# Fitting a nanobody to a Nocardioides cyclodehydratase domain protein

Our starting design is a 125-residue nanobody set against a bacteriocin biosynthesis cyclodehydratase domain-containing protein from Nocardioides.

Target: MSLLRPGLHVVRRDDQHLQIGVDPPWRLVVPDRPDVQRLLDDLLAGRPPTPQSPEAHRVLLALTRAGMLVDAAAPAPQAAVAVHGSGPAATEARRMLRAAGCPGAGDDGAVALLLADGEARRGDVDAQVRDGRPHLVVTGSALGYTIGPFVVPGATACLRCVDAHRGEHDPRRAVVVEQLGGRPGGPDDPALRTIAAAWAVRDVLCYLAGGSPTTWSATVTVGLDLEPVRHAWSRHPHCGCSWAQGLVG

Starting nanobody: DVQLVESGGGLVQPGGSLRLSCAASGFTSSVNILGWFRQAPGKEREFIGAIDSQMGRTYYADSEQGRFTISRDNSKNTLYLQMNSLRPEDTAVYYCAKAYFEYSGGGLRLEPSYWGQGTLVTVSS

Folding the sequences together gives this model.
Amino acid sequence: MSLLRPGLHVVRRDDQHLQIGVDPPWRLVVPDRPDVQRLLDDLLAGRPPTPQSPEAHRVLLALTRAGMLVDAAAPAPQAAVAVHGSGPAATEARRMLRAAGCPGAGDDGAVALLLADGEARRGDVDAQVRDGRPHLVVTGSALGYTIGPFVVPGATACLRCVDAHRGEHDPRRAVVVEQLGGRPGGPDDPALRTIAAAWAVRDVLCYLAGGSPTTWSATVTVGLDLEPVRHAWSRHPHCGCSWAQGLVG
Amino acid sequence: DVQLVESGGGLVQPGGSLRLSCAASGFTSSVNILGWFRQAPGKEREFIGAIDSQMGRTYYADSEQGRFTISRDNSKNTLYLQMNSLRPEDTAVYYCAKAYFEYSGGGLRLEPSYWGQGTLVTVSS
């Protein structure tokens, strides 16, 4: 079932025309006729479009060809997000998730969002892997905030994959990073911190809707210049996050 | 308080099909991993596959040849194993388990923390 793309409105253009949208690429001018008005009212109300005239049918085709319709998604099961962190980024993340309709989860959610102002404590991330919980980490450094990777245990690159790749160039990196857990590391910039939290929330919501997060096996680093740098990460053979069969007990 | 109860085992002819069930209860977390294992006479327990609670992602043993399908019904908190094209070597006690991932030197391993009692499947003429 098709709907008008969110943000499109139908307005009167002149005595003989209606207009859907304002500017290209999503702008269409149509005749102001009762059959066309009825079609557009149905689309705006989320009712199935049943054009009952050749003109209404042509308008529906034109909307389809222009990409001005979207499919109505079946309601997804409501899913909770566990937000870890106590600072302003976590407060904003919880607010944004609530506004999106996600129930509060405390520490138990379908996805974990771990918001660190510095380096993430690796034990906290490992706990999510242990439970098989999808998770997304935001860390801070002098470069800004790094979002990702979005981890599905056993399927994607994980934070340990990133650590292992970077450790190939500095074998003492892990010792340094371990000392930084719990320390602030990001710029003291409230707007940048909020941008990073919002990016992370949007990726979590994208995942929960069945889409592809921007940080799927990738990190995005955003600094004060607001020019994001994306780096894709493969799974690392030495990180231990690849699925392997073993005998149990 | 975790309880896992298997059912549906029995005698089946070669080439036949059987569906096992595992009723699960007592979880304290909405995120959990349930899996099927089996133990043939004189052998160690063997991983078959697992499924998570959130997105239904399945994990099958590398040796699995596509004859078995794992599913779950979260509304009934029940894990299923559909077994098709059964062979005499599938004769085993089948166990449901609640598991977690554990890092090892060779990768992630699925480690059971709670077991059901098992249900016997016999494939014989």

Numbering is sequential, not by an antibody scheme. CDR1 meets target D108 and R133, while CDR3 lies between the target's helical D126, V129 and R130 and its loop around C241. CDR2 and the framework help cover target W243. All structures and binding effects here are computed, not measured.

## S29W

Binder S29 hydrogen-bonds to target D108 and R133. Should tryptophan keep, gain or lose binding?

It is predicted to lose binding, and no reliable pose emerges. A bulky ring probably suits this polar spot poorly.

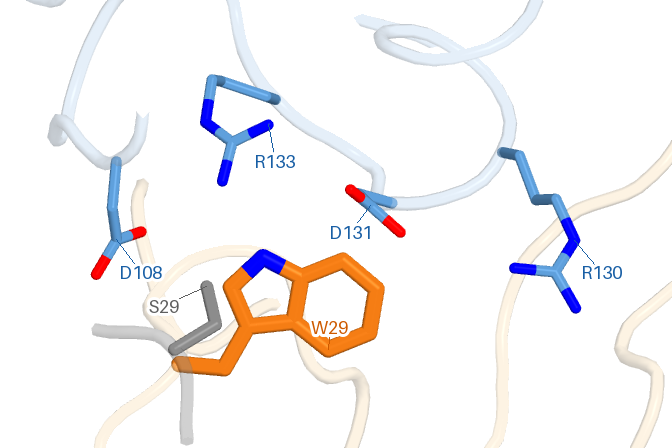
S29W overlaid on the parent pose near target D108 and R133, with the old side chain gray, the new orange and target residues blue. Dashes in these pictures mark polar contacts in a single prediction; a bond that most other predictions lack is treated as absent in the text.

## Y103T

Y103 in CDR3 rests against target D126, V129, R160, G240 and C241. Does threonine make a weaker binder?

Yes, weaker in prediction, with its placement uncertain. Threonine may be too short to cover this surface.

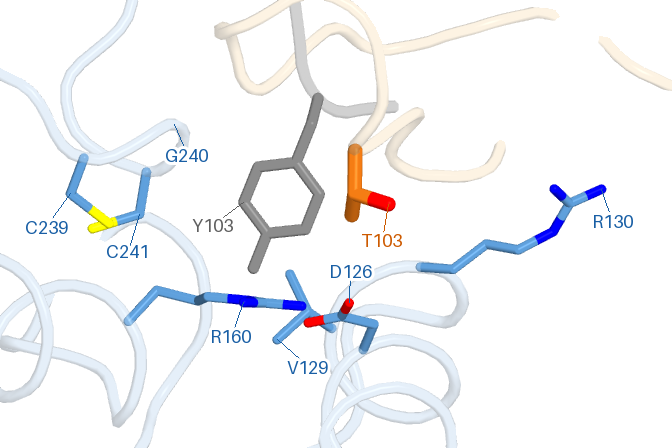
Y103T beside target D126, V129 and R160.

## R57Q

R57 in CDR2 only grazes the target loop from V152 to A155. With glutamine, would you call the design stronger or weaker?

Weaker, by prediction. No dependable pose results, and such faint original contacts do not explain the loss.

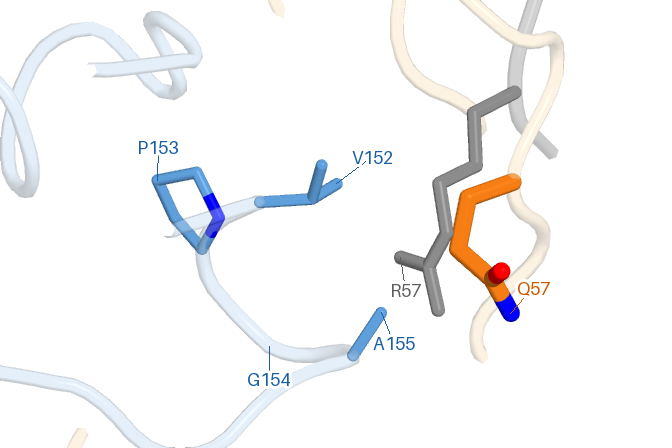
R57Q beside target V152 through A155.

## S29D/L110H

Binder S29 bonds to target D108 and R133, and binder L110 leans on target W243. What happens to binding with aspartate and histidine there?

It is expected to fall, and the pose is unsettled. Aspartate might repel target D108, or histidine might weaken a hydrophobic contact; we cannot separate the two.

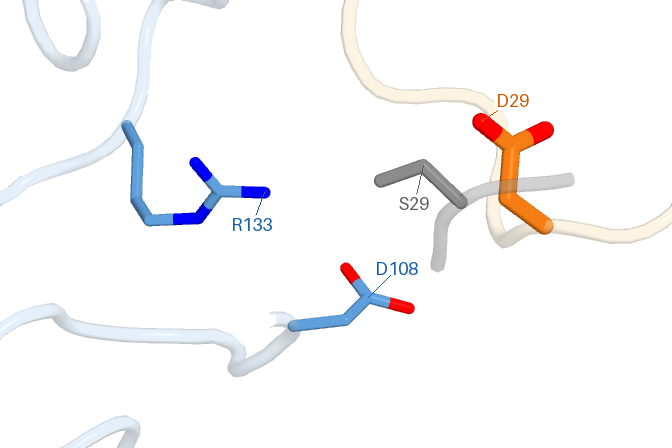
S29D overlaid on the parent pose near target D108 and R133.

## L108Y

L108 in CDR3 touches target V129 and C241, and its backbone pairs with target G240, S242 and A244. Does tyrosine weaken the binder?

Not weaker; far stronger, the prediction says, and this becomes the parent sequence. Y108 hydrogen-bonds to target D126, nestles among V129, C158, R160 and C241, and pairs backbones with C239. The nanobody shifts: its I33 gains contacts while its F37 and F101 lose some. The ring probably fills the site better while delivering a hydroxyl to the carboxylate.

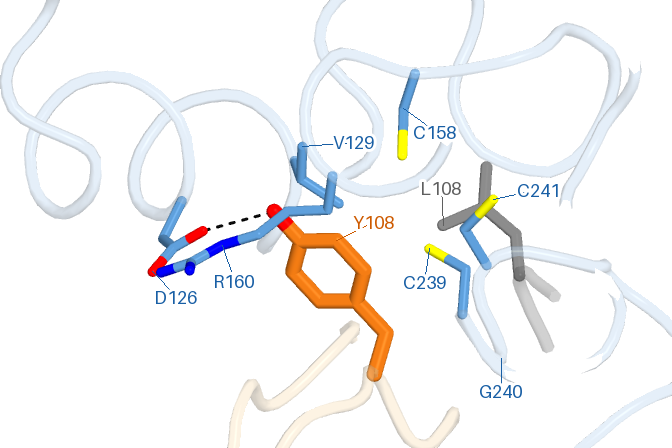
L108Y among target D126, V129, R160 and C239, with the old binder overlaid on the new pose.

## S30N/Y59D

S30 in CDR1 hydrogen-bonds to target D108, and Y59 in CDR2 lies against target A155 and W243. Is the double mutant stronger or weaker?

Neither; predicted binding is comparable, so the parent sequence stays. N30 has no lasting contact, while D59 bonds to target S242 and the backbone of W243 and A244. Loss and gain may cancel.

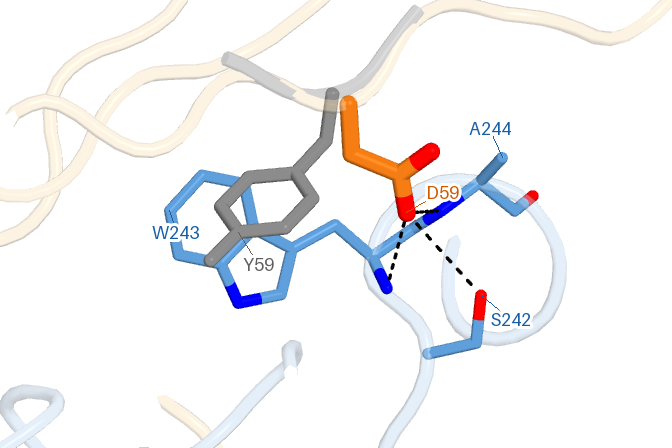
Y59D near target S242, W243 and A244, with the old binder overlaid on the new pose.

## Y108W

Binder Y108 hydrogen-bonds to target D126. Would a larger ring keep, gain or lose binding?

It is expected to lose binding. Tryptophan occupies much the same site without that bond, and binder Y103 loses its contact with target D126 and its bond to R160. Extra bulk apparently cannot replace these interactions.

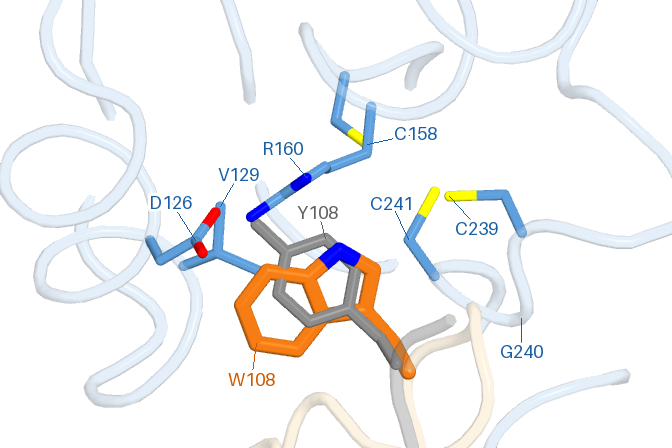
Y108W among target D126, V129, R160 and C239.

## Y103L

Binder Y103 now touches target D126 and hydrogen-bonds to R160. Is leucine weaker here?

Not weaker, just equivalent in the model, and Y103 stays. Leucine still touches target R160, which gains a bond from binder Y108. Leucine may cover more than threonine could, though the parent sequence has also changed since then.

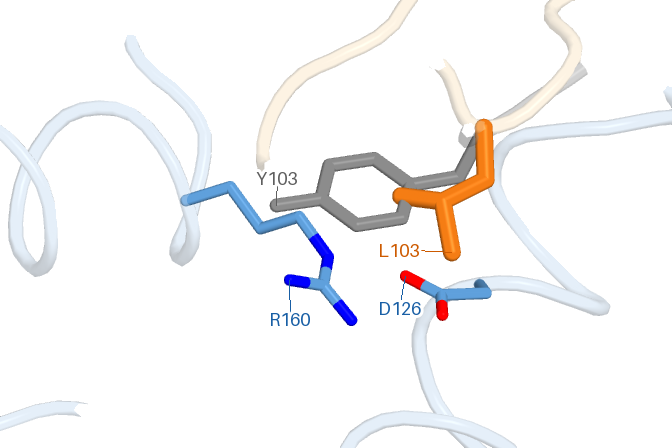
Y103L beside target D126 and R160.

## Y108M

The ring of binder Y108 sits among target D126, V129 and R160. Would flexible methionine be stronger or weaker?

Far weaker, as computed, with no trustworthy pose. Hydrophobicity without the ring and hydroxyl seems insufficient.

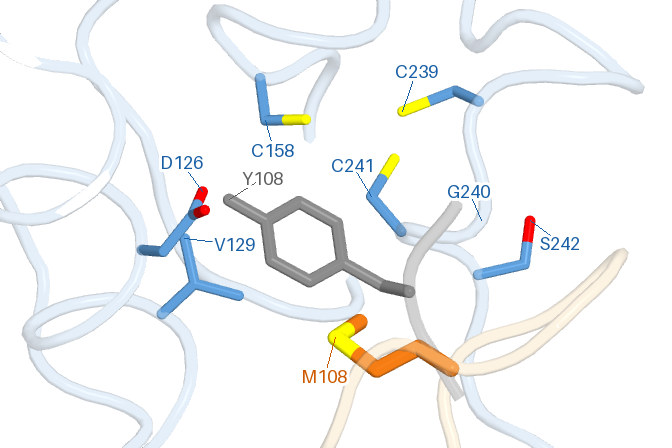
Y108M near target D126, V129 and C241.

## R57H/Y108K

Binder R57 now contacts target Y207 and W216 and bonds to the G211 backbone, while binder Y108 holds target D126. How does binding fare with histidine and lysine?

A large loss is predicted, and the nanobody cannot be placed reliably. Losing tyrosine is a plausible cause, but histidine may contribute.

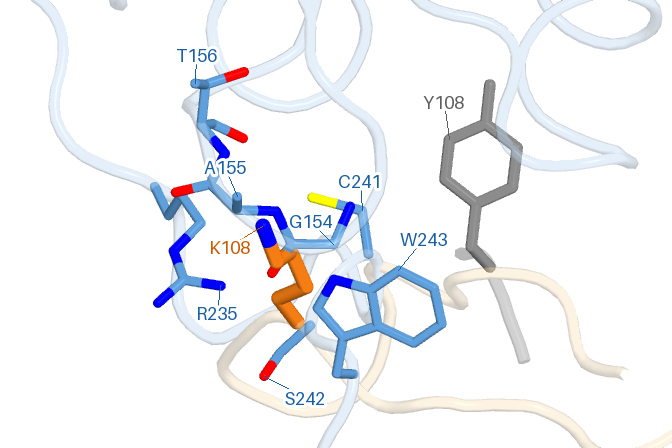
Y108K overlaid on the parent pose, with target R235, C241 and W243.

## R57L

Now only binder R57, lying against target Y207 and W216, changes. Does leucine weaken binding?

No, predicted binding is stronger, and the mutation joins the parent sequence. L57 settles on target G154, while binder V31 reaches target D131 and binder Q54 engages target A110 and P134. A compact nonpolar side chain may suit this loop better than arginine or glutamine.

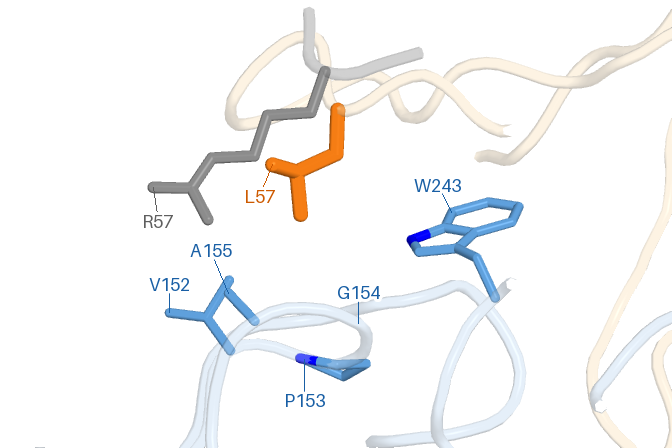
R57L near target G154, A155 and W243, with the old binder overlaid on the new pose.

## T28K/Y100E

T28 in CDR1 just brushes target D108, and Y100 in CDR3 lies on target R130. Do two new charges make the design stronger or weaker?

Neither, in prediction, and they are not kept. K28 remains peripheral. E100 still touches target R130, but repulsion from nearby D131 may offset any attraction.

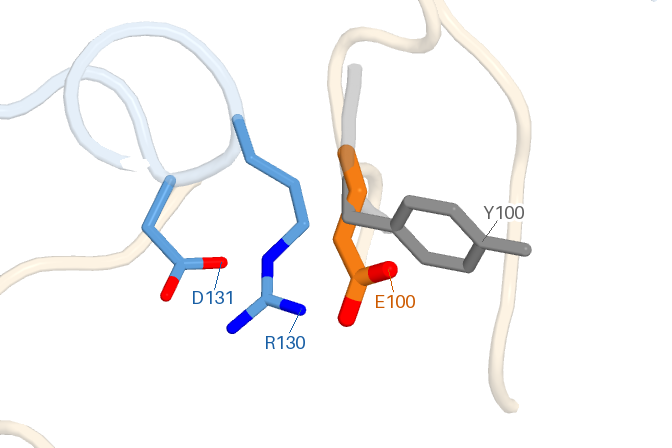
Y100E beside target R130 and D131.

## A50V/S113D

A50 in CDR2 touches target W243, while S113 in CDR3 has no steady partner. Should this pair keep, gain or lose binding?

It is predicted to gain, and both mutations enter the parent sequence. V50 stays on target W243, now joined by binder L57, and D113 remains unengaged. Snugger packing around the tryptophan is plausible, though neither mutation is tested alone.

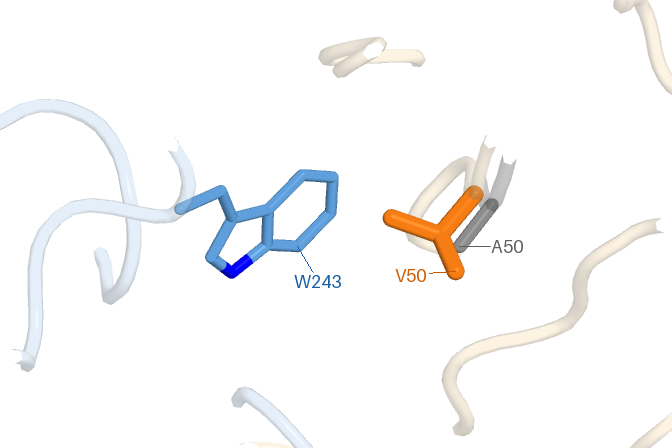
A50V against target W243.

## V50A/Y108F

Binder V50 contacts target W243, and binder Y108 bonds to target D126. Does trimming both make a weaker binder?

Yes, far weaker by prediction. F108 keeps the ring contacts but lacks the hydroxyl's bond. A50 still touches target W243, but binder L57 leaves it and binder Y59 loses its bond to target A244. Both mutations may contribute.

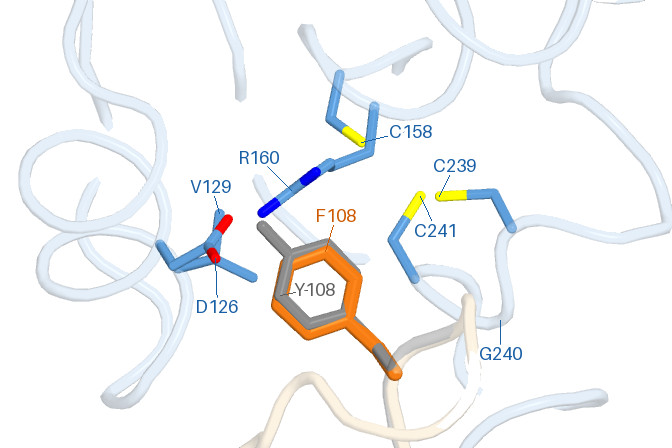
Y108F among target D126, V129, R160 and C239.

## Y108W alongside V50, L57 and D113

Binder Y108 still bonds to target D126. In this parent sequence, is tryptophan stronger or weaker?

Weaker again in the model, so tyrosine stays. Packing and backbone pairing survive at this position, but the bond to target D126 goes, and binder L57, Y59 and Y103 lose contacts. The repeat suggests that the hydroxyl matters.

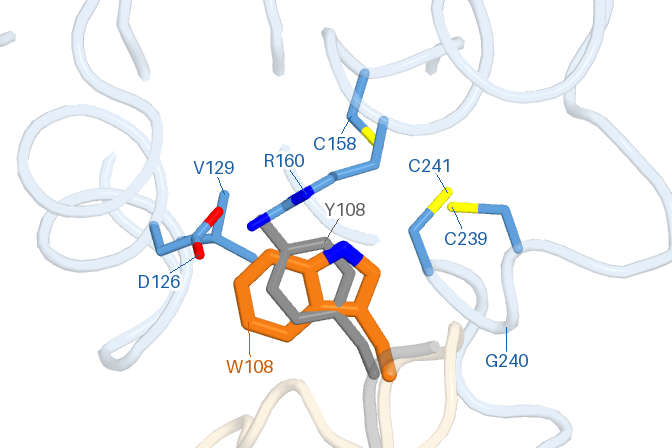
Y108W among target D126, R160, G240 and C241.

## What this target wants

The best design carries A50V/R57L/L108Y/S113D. It is predicted to bind far better than the start, with a confidently modeled interface.

Final nanobody: DVQLVESGGGLVQPGGSLRLSCAASGFTSSVNILGWFRQAPGKEREFIGVIDSQMGLTYYADSEQGRFTISRDNSKNTLYLQMNSLRPEDTAVYYCAKAYFEYSGGGYRLEPDYWGQGTLVTVSS

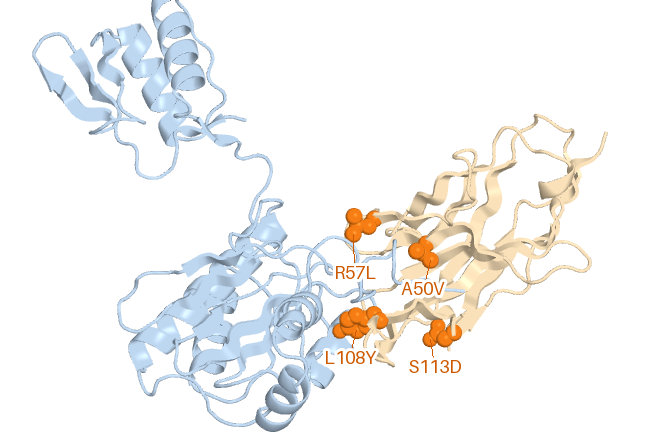
The final complex, with the target pale blue, the binder pale orange and side chains that differ from the start as orange spheres.

Above all, the predictions favor tyrosine at binder position 108, its ring against target V129 and R160 and its hydroxyl on D126. Leucine, methionine and tryptophan fare worse, as do the double mutants containing phenylalanine or lysine.

Around target W243, they favor nonpolar packing from binder L57, Y59, F101 and probably V50. Binder position 103 accepts tyrosine or, with Y108 present, leucine against target R160. In CDR1, small polar S29 and S30 supply hydrogen bonds to target R133 and D108.

The predictions argue against tryptophan at binder position 29, threonine at 103, glutamine at 57 and the S29D/L110H pair, and they show no benefit from adding charges at 28 and 100 together.